Edits to a minibinder against a DUF924 family protein

A largely helical protein surface poses a problem of fit: a binder must cover exposed nonpolar side chains while accommodating the polar and charged groups among them. The target here was a DUF924 family protein from Alphaproteobacteria, possibly a single domain of it, and the binder had 87 residues. All structures and outcomes were computed by prediction, not measured, and real binding may differ.

Target sequence: MSDFIGYIEALALRNSQPAEEQSRAPALADRAFNMRLREALAGSDEAAAIIRFWREAGPTRWFAKEAEFDRAFRERFLTSHKAAARGELLDWTVSPEKTLALILLLDQFPRNAFRGTPRVYETDALALGVARAAINAGYDLKGPADLKLFFYLPFAHSERLADQEQSVELARRLGEPSLSHAKGHRDIIRRFGRFPHRNWILARAMTEDEQRFLDEGGFAG

Starting binder: MKLEAYEEFIKSVKERGEVSYEEFLEFLRKNFDIDAEIEEVEEEIREIGKEFGVPDNFIEFTQNLYKNRPKIAAELLLKRIVAKALQ

Predicted structure:
């Protein structure tokens, strides 16, 4: 996990240097760079589309494991997720609503699109970094009130206790059932230092205590 | 104070209507100390942002992103300012 921060920095560095990945010819690379700069302030129907899609899905689908919904989400937004993962959509952070769309692409989309694979977690650190900056700037209070939970879920997905404690504090803004769910996640990290259900996916050796937790019906994702 | 360097750079970008990627990165490297702690650059970020019309909430976002991702935050701020200049 400690190398994951370095991985996220490499992803963000890649986006901060988009021209380096483009042309062998400087003139073509500079034209592409200037085109991206001009597009950075253009309106984005994609952010609005993600918000609409997620809002229309509603609570019954947000936390369900439903193959048809997973496929629809993946098919519609995979290209946008890849851009988000490369750090290419960080200019969305000029607005609370667009920032929420970015967080959904980094935190929620992988959990539907890549279920059962390590790719589910690859953008969690970037999602958390964006969410932390957003909350410290008050974006959760200015964004879509009906989707406020999704500014906070990146903290609940962290295997660091400090982030879990913040997740619980943020969930108090929502009340139940979010508060109880956040406390449950925090208690797991307090007990094990990690989510046991991720061990198999991440090739981490399972302890006997962790296996017993899962066998007894403990949180499995 | 770094503001004069930004003003000269942005004026040049406006006059040319373009900026090379190498020029963009070199400007940042010379004019923004990404190794500095947030307390050393917080007001500089605010002053630059306000001078170039960056909304207050984005300035705050950038300051908070800097705490953990200083290079990304600096590049994000400059990208927004340059993008505006190229409109």
């Amino acid at each position: 996990m400690s190398d994951f921060i370095g991985y996220i920095e490499a992803l963000a560095l890649r986006n901060s240097q988009p021209a380096e990945e483009q042309s062998r010819a400087p003139a073509l690379a500079d034209r592409a760079f200037n085109m991206r700069l001009r597009e950075a302030l253009a309106g984005s129907d994609e952010a609005a589309a993600i918000i609409r899609f997620w809002r229309e899905a509603g609570p019954t689908r947000w936390f369900a494991k439903e193959a048809e919904f997973d496929r629809a989400f993946r098919e519609r937004f995979l290209t946008s997720h890849k851009a988000a993962a490369r750090g290419e959509l960080l200019d969305w952070t000029v607005s609370p609503e667009k920032t929420l769309a970015l967080i959904l692409l980094l935190d929620q989309f992988p959990r539907n699109a890549f279920r059962g694979t390590p790719r589910v977690y690859e953008t969690d650190a970037l999602a958390l970094g964006v969410a932390r900056a957003a909350i410290n700037a008050g974006y959760d209070l200015k964004g879509p009130a009906d989707l406020k939970l999704f500014f906070y879920l990146p903290f609940a997905h962290s295997e660091r206790l400090a982030d879990q404690e913040q997740s619980v504090e943020l969930a108090r803004r929502l009340g139940e059932p979010s508060l109880s769910h956040a406390k449950g996640h925090r208690d797991i990290i307090r007990r094990f230092g990690r989510f046991p259900h991720r061990n198999w996916i991440l090739a981490r050796a399972m302890t006997e205590d962790e296996q017993r937790f899962l066998d007894e019906g403990g949180f499995a994702g | 104070m770094k503001l004069e360097a930004y003003e000269e750079f942005i004026k040049s970008v406006k006059e040319r209507g373009e900026v090379s990627y190498e020029e963009f990165l070199e400007f940042l490297r010379k004019n923004f100390d990404i190794d500095a702690e947030i307390e050393e650059v917080e007001e500089e970020i605010r002053e630059i942002g306000k001078e170039f019309g960056v909304p207050d909430n984005f300035i705050e976002f950038t300051q908070n992103l800097y705490k953990n991702r200083p290079k990304i935050a600096a590049e994000l701020l400059l990208k927004r300012i340059v993008a505006k200049a190229l409109q």

Each mutant was made from, and compared with, the best design so far, called the incumbent. Throughout, edited residues belong to the binder and the partners they touch belong to the target.

The first mutant combined p.Gly17Tyr, p.Glu18Leu, p.Val19Ser and p.Ala83Trp. In a binder loop, Gly17 and Val19 made backbone hydrogen bonds to Arg38 and Asn34, and Glu18 grazed Asn34; in helix 5, Ala83 rested against Leu37 and Leu41. Predicted binding was much weaker, with no reliable placement on the target. A distorted loop or crowding by tryptophan could have been responsible.

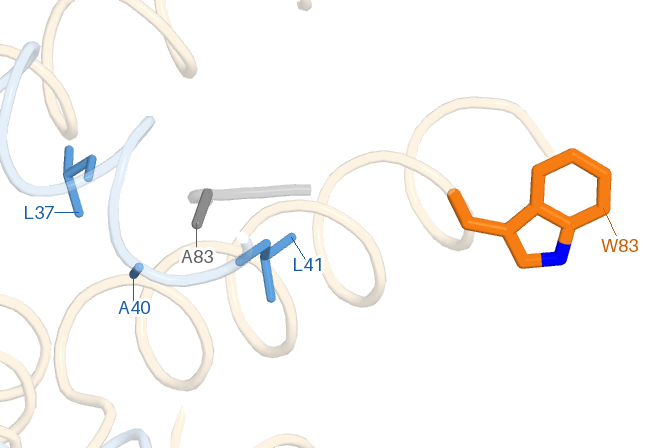
The p.Ala83Trp edit laid onto the incumbent's pose, with the old side chain gray, the new one orange and target Leu37, Ala40 and Leu41 blue. The close-ups each come from a single predicted structure, whose polar contacts are dashed; only those that persist from model to model count as bonds in the text.

The edit p.Phe58Tyr added a hydroxyl to a helix 4 ring that lay against Thr93 and Val94. The mutant ranked lower. Tyrosine kept both partners, so the contacts did not explain the loss, although burying an unpaired hydroxyl may have carried a cost.

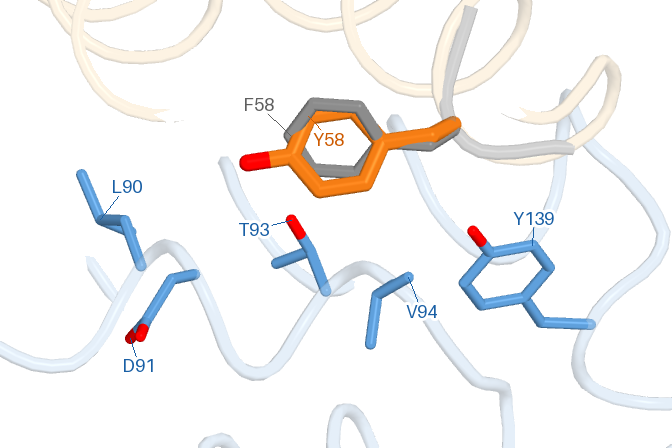
The p.Phe58Tyr edit beside target Thr93, Val94 and Tyr139.

Next came p.Gly17Tyr, p.Asn64Tyr, p.Arg69Val and p.Lys79Tyr. Gly17 bonded to Arg38, Asn64 met Ala133 and Asn136, Arg69 brushed Leu126, and Lys79 lay on Leu37. Predicted affinity decreased sharply, and no credible complex emerged. The added rings may have been too bulky, but no single edit could be blamed.

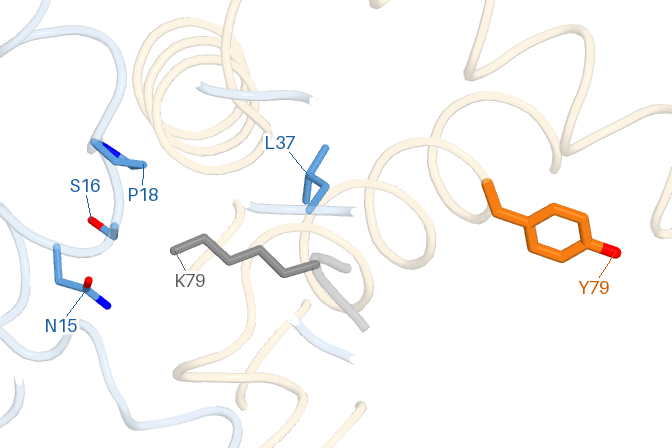
The p.Lys79Tyr edit on the incumbent's pose, near target Asn15, Ser16, Pro18 and Leu37.

The single edit p.Phe61Glu replaced a helix 4 ring nestled among Thr93, Val130, Ala133, Ala134 and Tyr139. The modelled interaction got far weaker, leaving the binder's position uncertain. Glutamate probably sacrificed the ring's packing and brought a charge into a mostly nonpolar pocket.

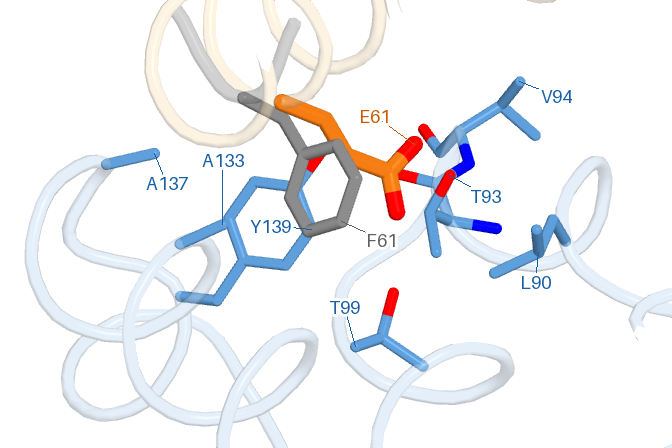
The p.Phe61Glu edit on the incumbent's pose, among target Thr93, Ala133, Ala137 and Tyr139.

Another mutant carried p.Phe61His, p.Ala83Tyr and p.Gln87Trp. Phe61 occupied that pocket, Ala83 touched Leu37 and Leu41, and the terminal Gln87 touched Leu41. It ranked far lower and had no dependable pose. Histidine may have been too polar for the pocket, or the larger rings may have crowded Leu41.

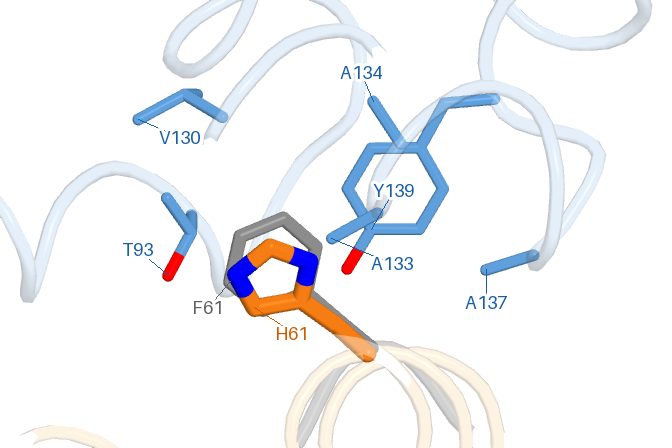
The p.Phe61His edit on the incumbent's pose, with target Thr93, Val130, Ala133, Ala134 and Tyr139.

The edits p.Asn57Val, p.Arg69Ile and p.Ile72Leu altered a residue with a backbone hydrogen bond to Tyr139 and residues in marginal contact with Leu126 and Leu90, respectively. Predicted binding weakened greatly. With no trustworthy complex to inspect, the cause remained unclear.

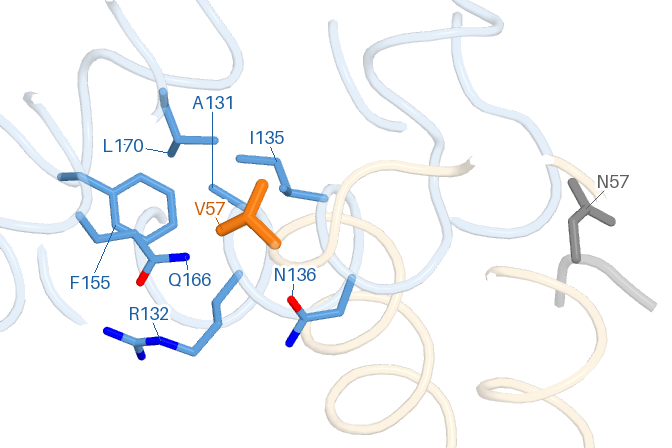
The p.Asn57Val edit on the incumbent's pose, shown with target Arg132, Ile135 and Asn136.

The combination p.Ser20Asn, p.Phe58Met, p.Phe61Leu and p.Leu65Met followed. Ser20 skimmed Asp30 and Phe33, the phenylalanines covered the patch around Thr93, and Leu65 touched Ala133. Predicted affinity fell steeply, and the binder found no convincing placement. The helix 4 replacements were all nonpolar, which suggested that aromatic size and shape might matter beyond hydrophobicity.

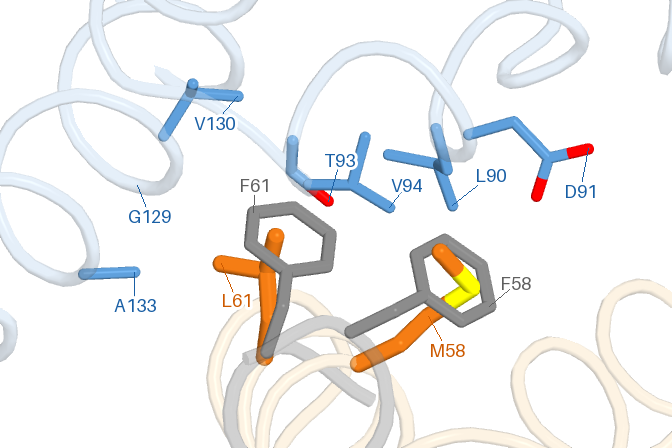
The p.Phe61Leu and p.Phe58Met edits near target Thr93, Val94, Val130 and Ala133.

In the mutant bearing p.Leu25Phe, p.Leu65Met and p.Val82Gly, the original Leu25 had no persistent partner, Leu65 met Ala133, and Val82 only grazed Leu37. The modelled interaction became much weaker, without a well-defined pose. Glycine may have destabilized helix 5, though this was not tested separately.

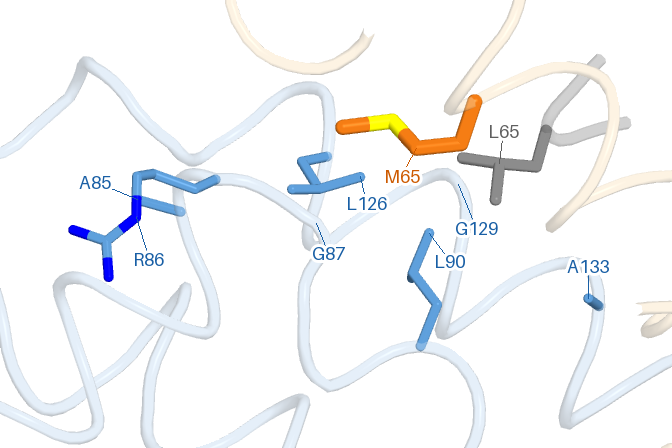
The p.Leu65Met edit with target Leu90, Leu126, Gly129 and Ala133.

The edit p.Arg69Phe changed the loop between binder helices 4 and 5, where arginine made only glancing contact with Leu126. Predicted affinity increased, and this mutant became the incumbent. The ring settled against Ile8 and Gly129. Because glycine has no side chain, it probably left a shallow surface that a flat ring could cover better than a flexible, charged arginine.

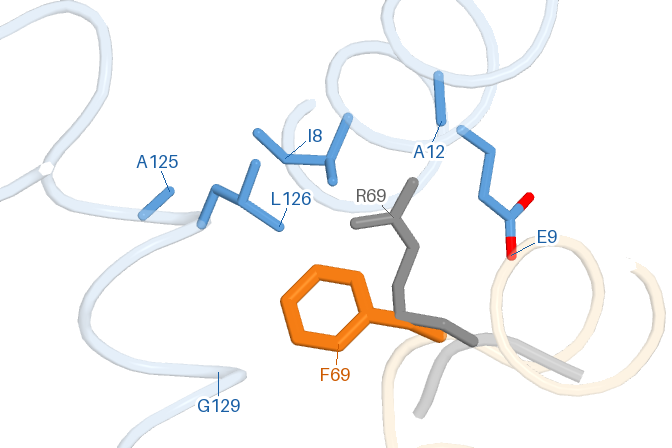
The p.Arg69Phe edit among target Ile8, Ala125, Leu126 and Gly129.

Then p.Tyr21Gln, p.Arg29Lys and p.Asn68Asp were introduced together. Tyr21, in helix 2, contacted Ser16, Gln17, Pro18 and Phe33, with hydrogen bonds to the Ser16 and Gln17 backbone and from its own backbone to Asp30. Arg29 had no lasting contact, and Asn68 brushed Ile5 and Arg132. The mutant ranked higher, and all three edits were kept. Asp68 formed a salt bridge with Arg132, a plausible but not isolated source of the gain. Gln21 retained only Asp30 and Phe33, and Lys29 stayed clear. Elsewhere, binder Val19 reached Phe33, and binder Asn57 gained hydrogen bonds to Val94 and Tyr139.

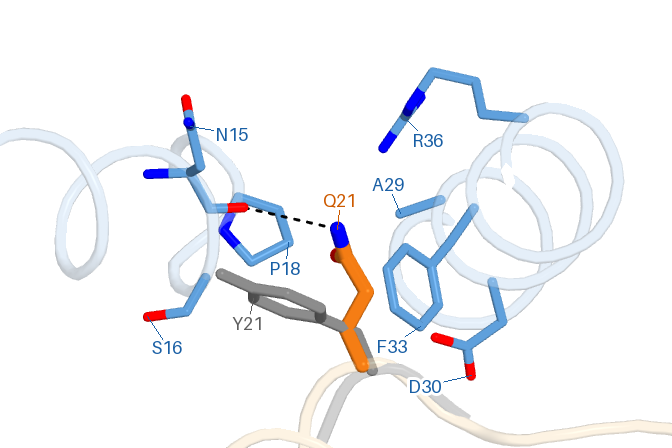
The p.Tyr21Gln edit near target Ser16, Pro18, Asp30 and Phe33.

A further mutant joined p.Leu25Ala, p.Phe58Tyr, p.Thr62Ile and p.Lys79Arg. Leu25 and Thr62 lacked stable partners, Phe58 lay on Thr93 and Val94, and Lys79 touched Leu37. Predicted binding was stronger, making this the new incumbent. Arg79 kept Leu37 and formed a salt bridge with Asp91, Ala25 met Ser16, and Ile62 still had no steady partner. Tyr58 now hydrogen-bonded to Thr93, so an edit unfavorable alone may have been accommodated here, or simply outweighed. Binder Asn64 gained a hydrogen bond to Asn136, and Ile72 and Lys84 of the binder engaged Leu90 and Leu41, while its Asn57 lost the hydrogen bonds to Val94 and Tyr139.

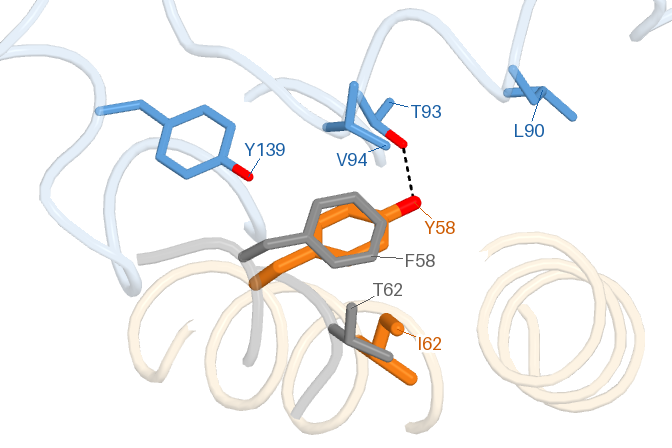
The p.Phe58Tyr and p.Thr62Ile edits with target Leu90, Thr93, Val94 and Tyr139.

The edits p.Lys71Gln, p.Ile72Leu and p.Lys84Leu all fell in helix 5, where Lys71 had no regular partner, Ile72 lay against Leu90, and Lys84 against Leu41. The modelled interaction got weaker. Both leucines kept those partners. Binder Arg80 and Gln87 picked up Val94 and Leu41, but binder Asn57 lost Tyr139, leaving no obvious explanation.

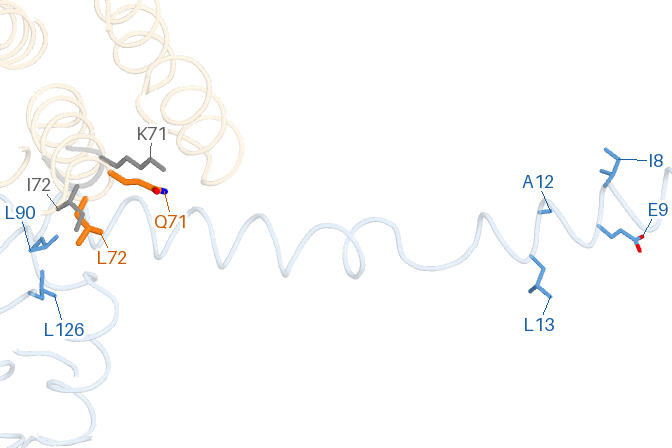
The p.Ile72Leu and p.Lys71Gln edits near target Ile8, Glu9, Leu90 and Leu126.

Tested alone, p.Ile72Leu changed only the branching of the side chain facing Leu90. Predicted affinity decreased. Leucine still touched Leu90, and again binder Gln87 gained Leu41 while binder Asn57 lost Tyr139. Isoleucine's shape perhaps seated the binder better, and this edit could account for some of the preceding loss.

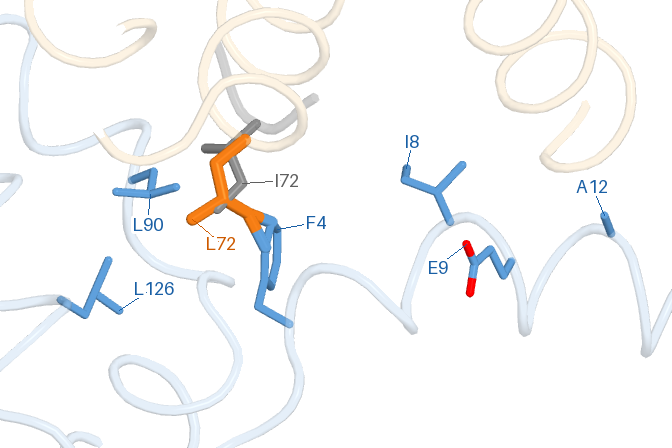
The p.Ile72Leu edit with target Ile8, Leu90 and Leu126.

The set p.Gln21Leu, p.Pro70His, p.Arg79Phe and p.Gln87Ile came next. Gln21 hydrogen-bonded to Gln22 and Asp30 and touched Phe33, Pro70 had no fixed partner, Arg79 engaged Leu37 and Asp91, and Gln87 skimmed Leu41. This mutant ranked far lower and could not be placed reliably. Removing polar pairings, or the proline that began helix 5, may have contributed.

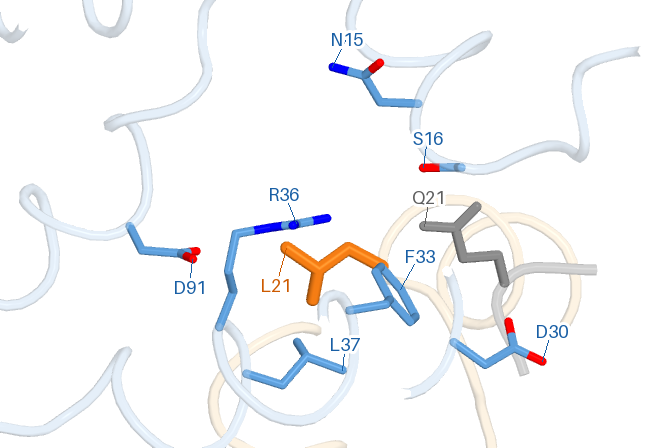
The p.Gln21Leu edit on the incumbent's pose, near target Ser16, Asp30 and Phe33.

Another mutant held p.Glu18Thr, p.Lys29Arg, p.Phe69Asp and p.Arg79Lys. Glu18 grazed Asn34, Lys29 was unengaged, Phe69 by now covered Leu126 and Gly129, and Arg79 paired with Asp91. Predicted binding was weaker. Thr18 gained a hydrogen bond to Asn34 and Arg29 remained free, but Asp69 touched only Ile8. Lys79 kept Leu37, lost the salt bridge and sat near the like-charged Arg36. The lost ring and less suitable charge placement probably outweighed the new bond.

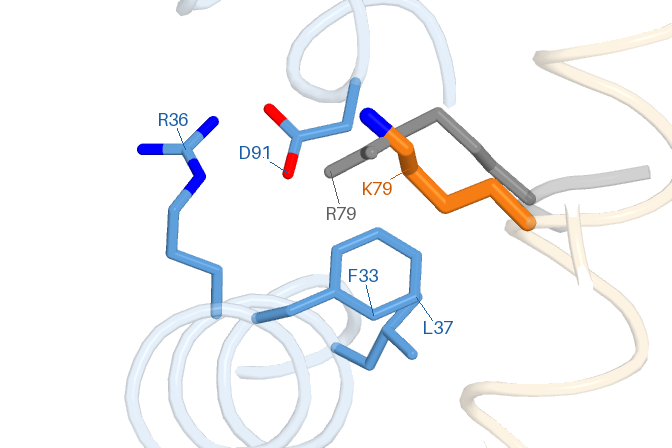
The p.Arg79Lys edit among target Phe33, Arg36, Leu37 and Asp91.

The edits p.Gln21Tyr, p.Phe24Met, p.Phe69Met and p.Ile72Leu affected Gln21's bonds to Gln22 and Asp30, Phe24's contact with Phe33, Phe69's with Leu126 and Gly129, and Ile72's with Leu90. The mutant ranked lower. Tyr21 met Gln17, Pro18 and Phe33 without those bonds, and Met24 kept Phe33. Met69 exchanged Gly129 for Glu9, to which Leu72 added a backbone hydrogen bond. Binder Glu22 approached the like-charged Asp30, and binder Val19 lost Phe33. These shifts may have added to the earlier cost of Leu72.

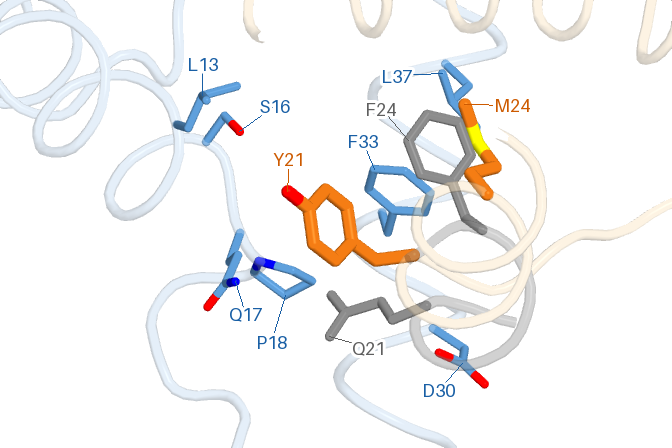
The p.Gln21Tyr and p.Phe24Met edits near target Gln17, Pro18, Asp30 and Phe33.

The best design therefore carried p.Tyr21Gln, p.Leu25Ala, p.Arg29Lys, p.Phe58Tyr, p.Thr62Ile, p.Asn68Asp, p.Arg69Phe and p.Lys79Arg. It ranked far higher than the start, and its interface was predicted with confidence.

Final binder: MKLEAYEEFIKSVKERGEVSQEEFAEFLKKNFDIDAEIEEVEEEIREIGKEFGVPDNYIEFIQNLYKDFPKIAAELLLRRIVAKALQ

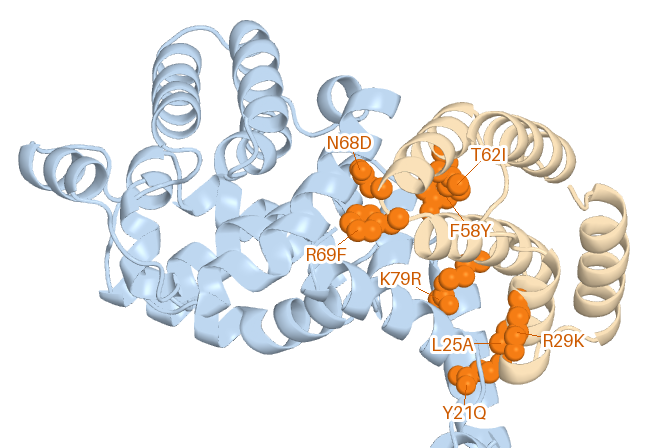
The final complex, with the target pale blue, the binder pale orange and side chains differing from the start as orange spheres.

Overall, the predictions favored nonpolar packing bordered by matched polar groups. Single edits supported binder Phe61 in the pocket around target Ala133 and Tyr139, Phe69 over target Leu126 and Gly129, and isoleucine rather than leucine at 72 against target Leu90. Combined edits were consistent with Asp68 opposite target Arg132, Arg79 opposite target Asp91, and a hydrogen-bonding Gln21 near target Gln22. Binder position 58 kept an aromatic ring against target Thr93 and Val94, with tyrosine retained only alongside other edits. Binder Phe24 covered target Phe33, and the loop at Gly17 and Val19 held target Arg38 and Asn34 through its backbone. The predictions disfavored an acid at binder position 61 and, less certainly because other edits were present, any other replacement tried there, bulky rings at 17 or 83, and like charges near target Arg36 or Asp30.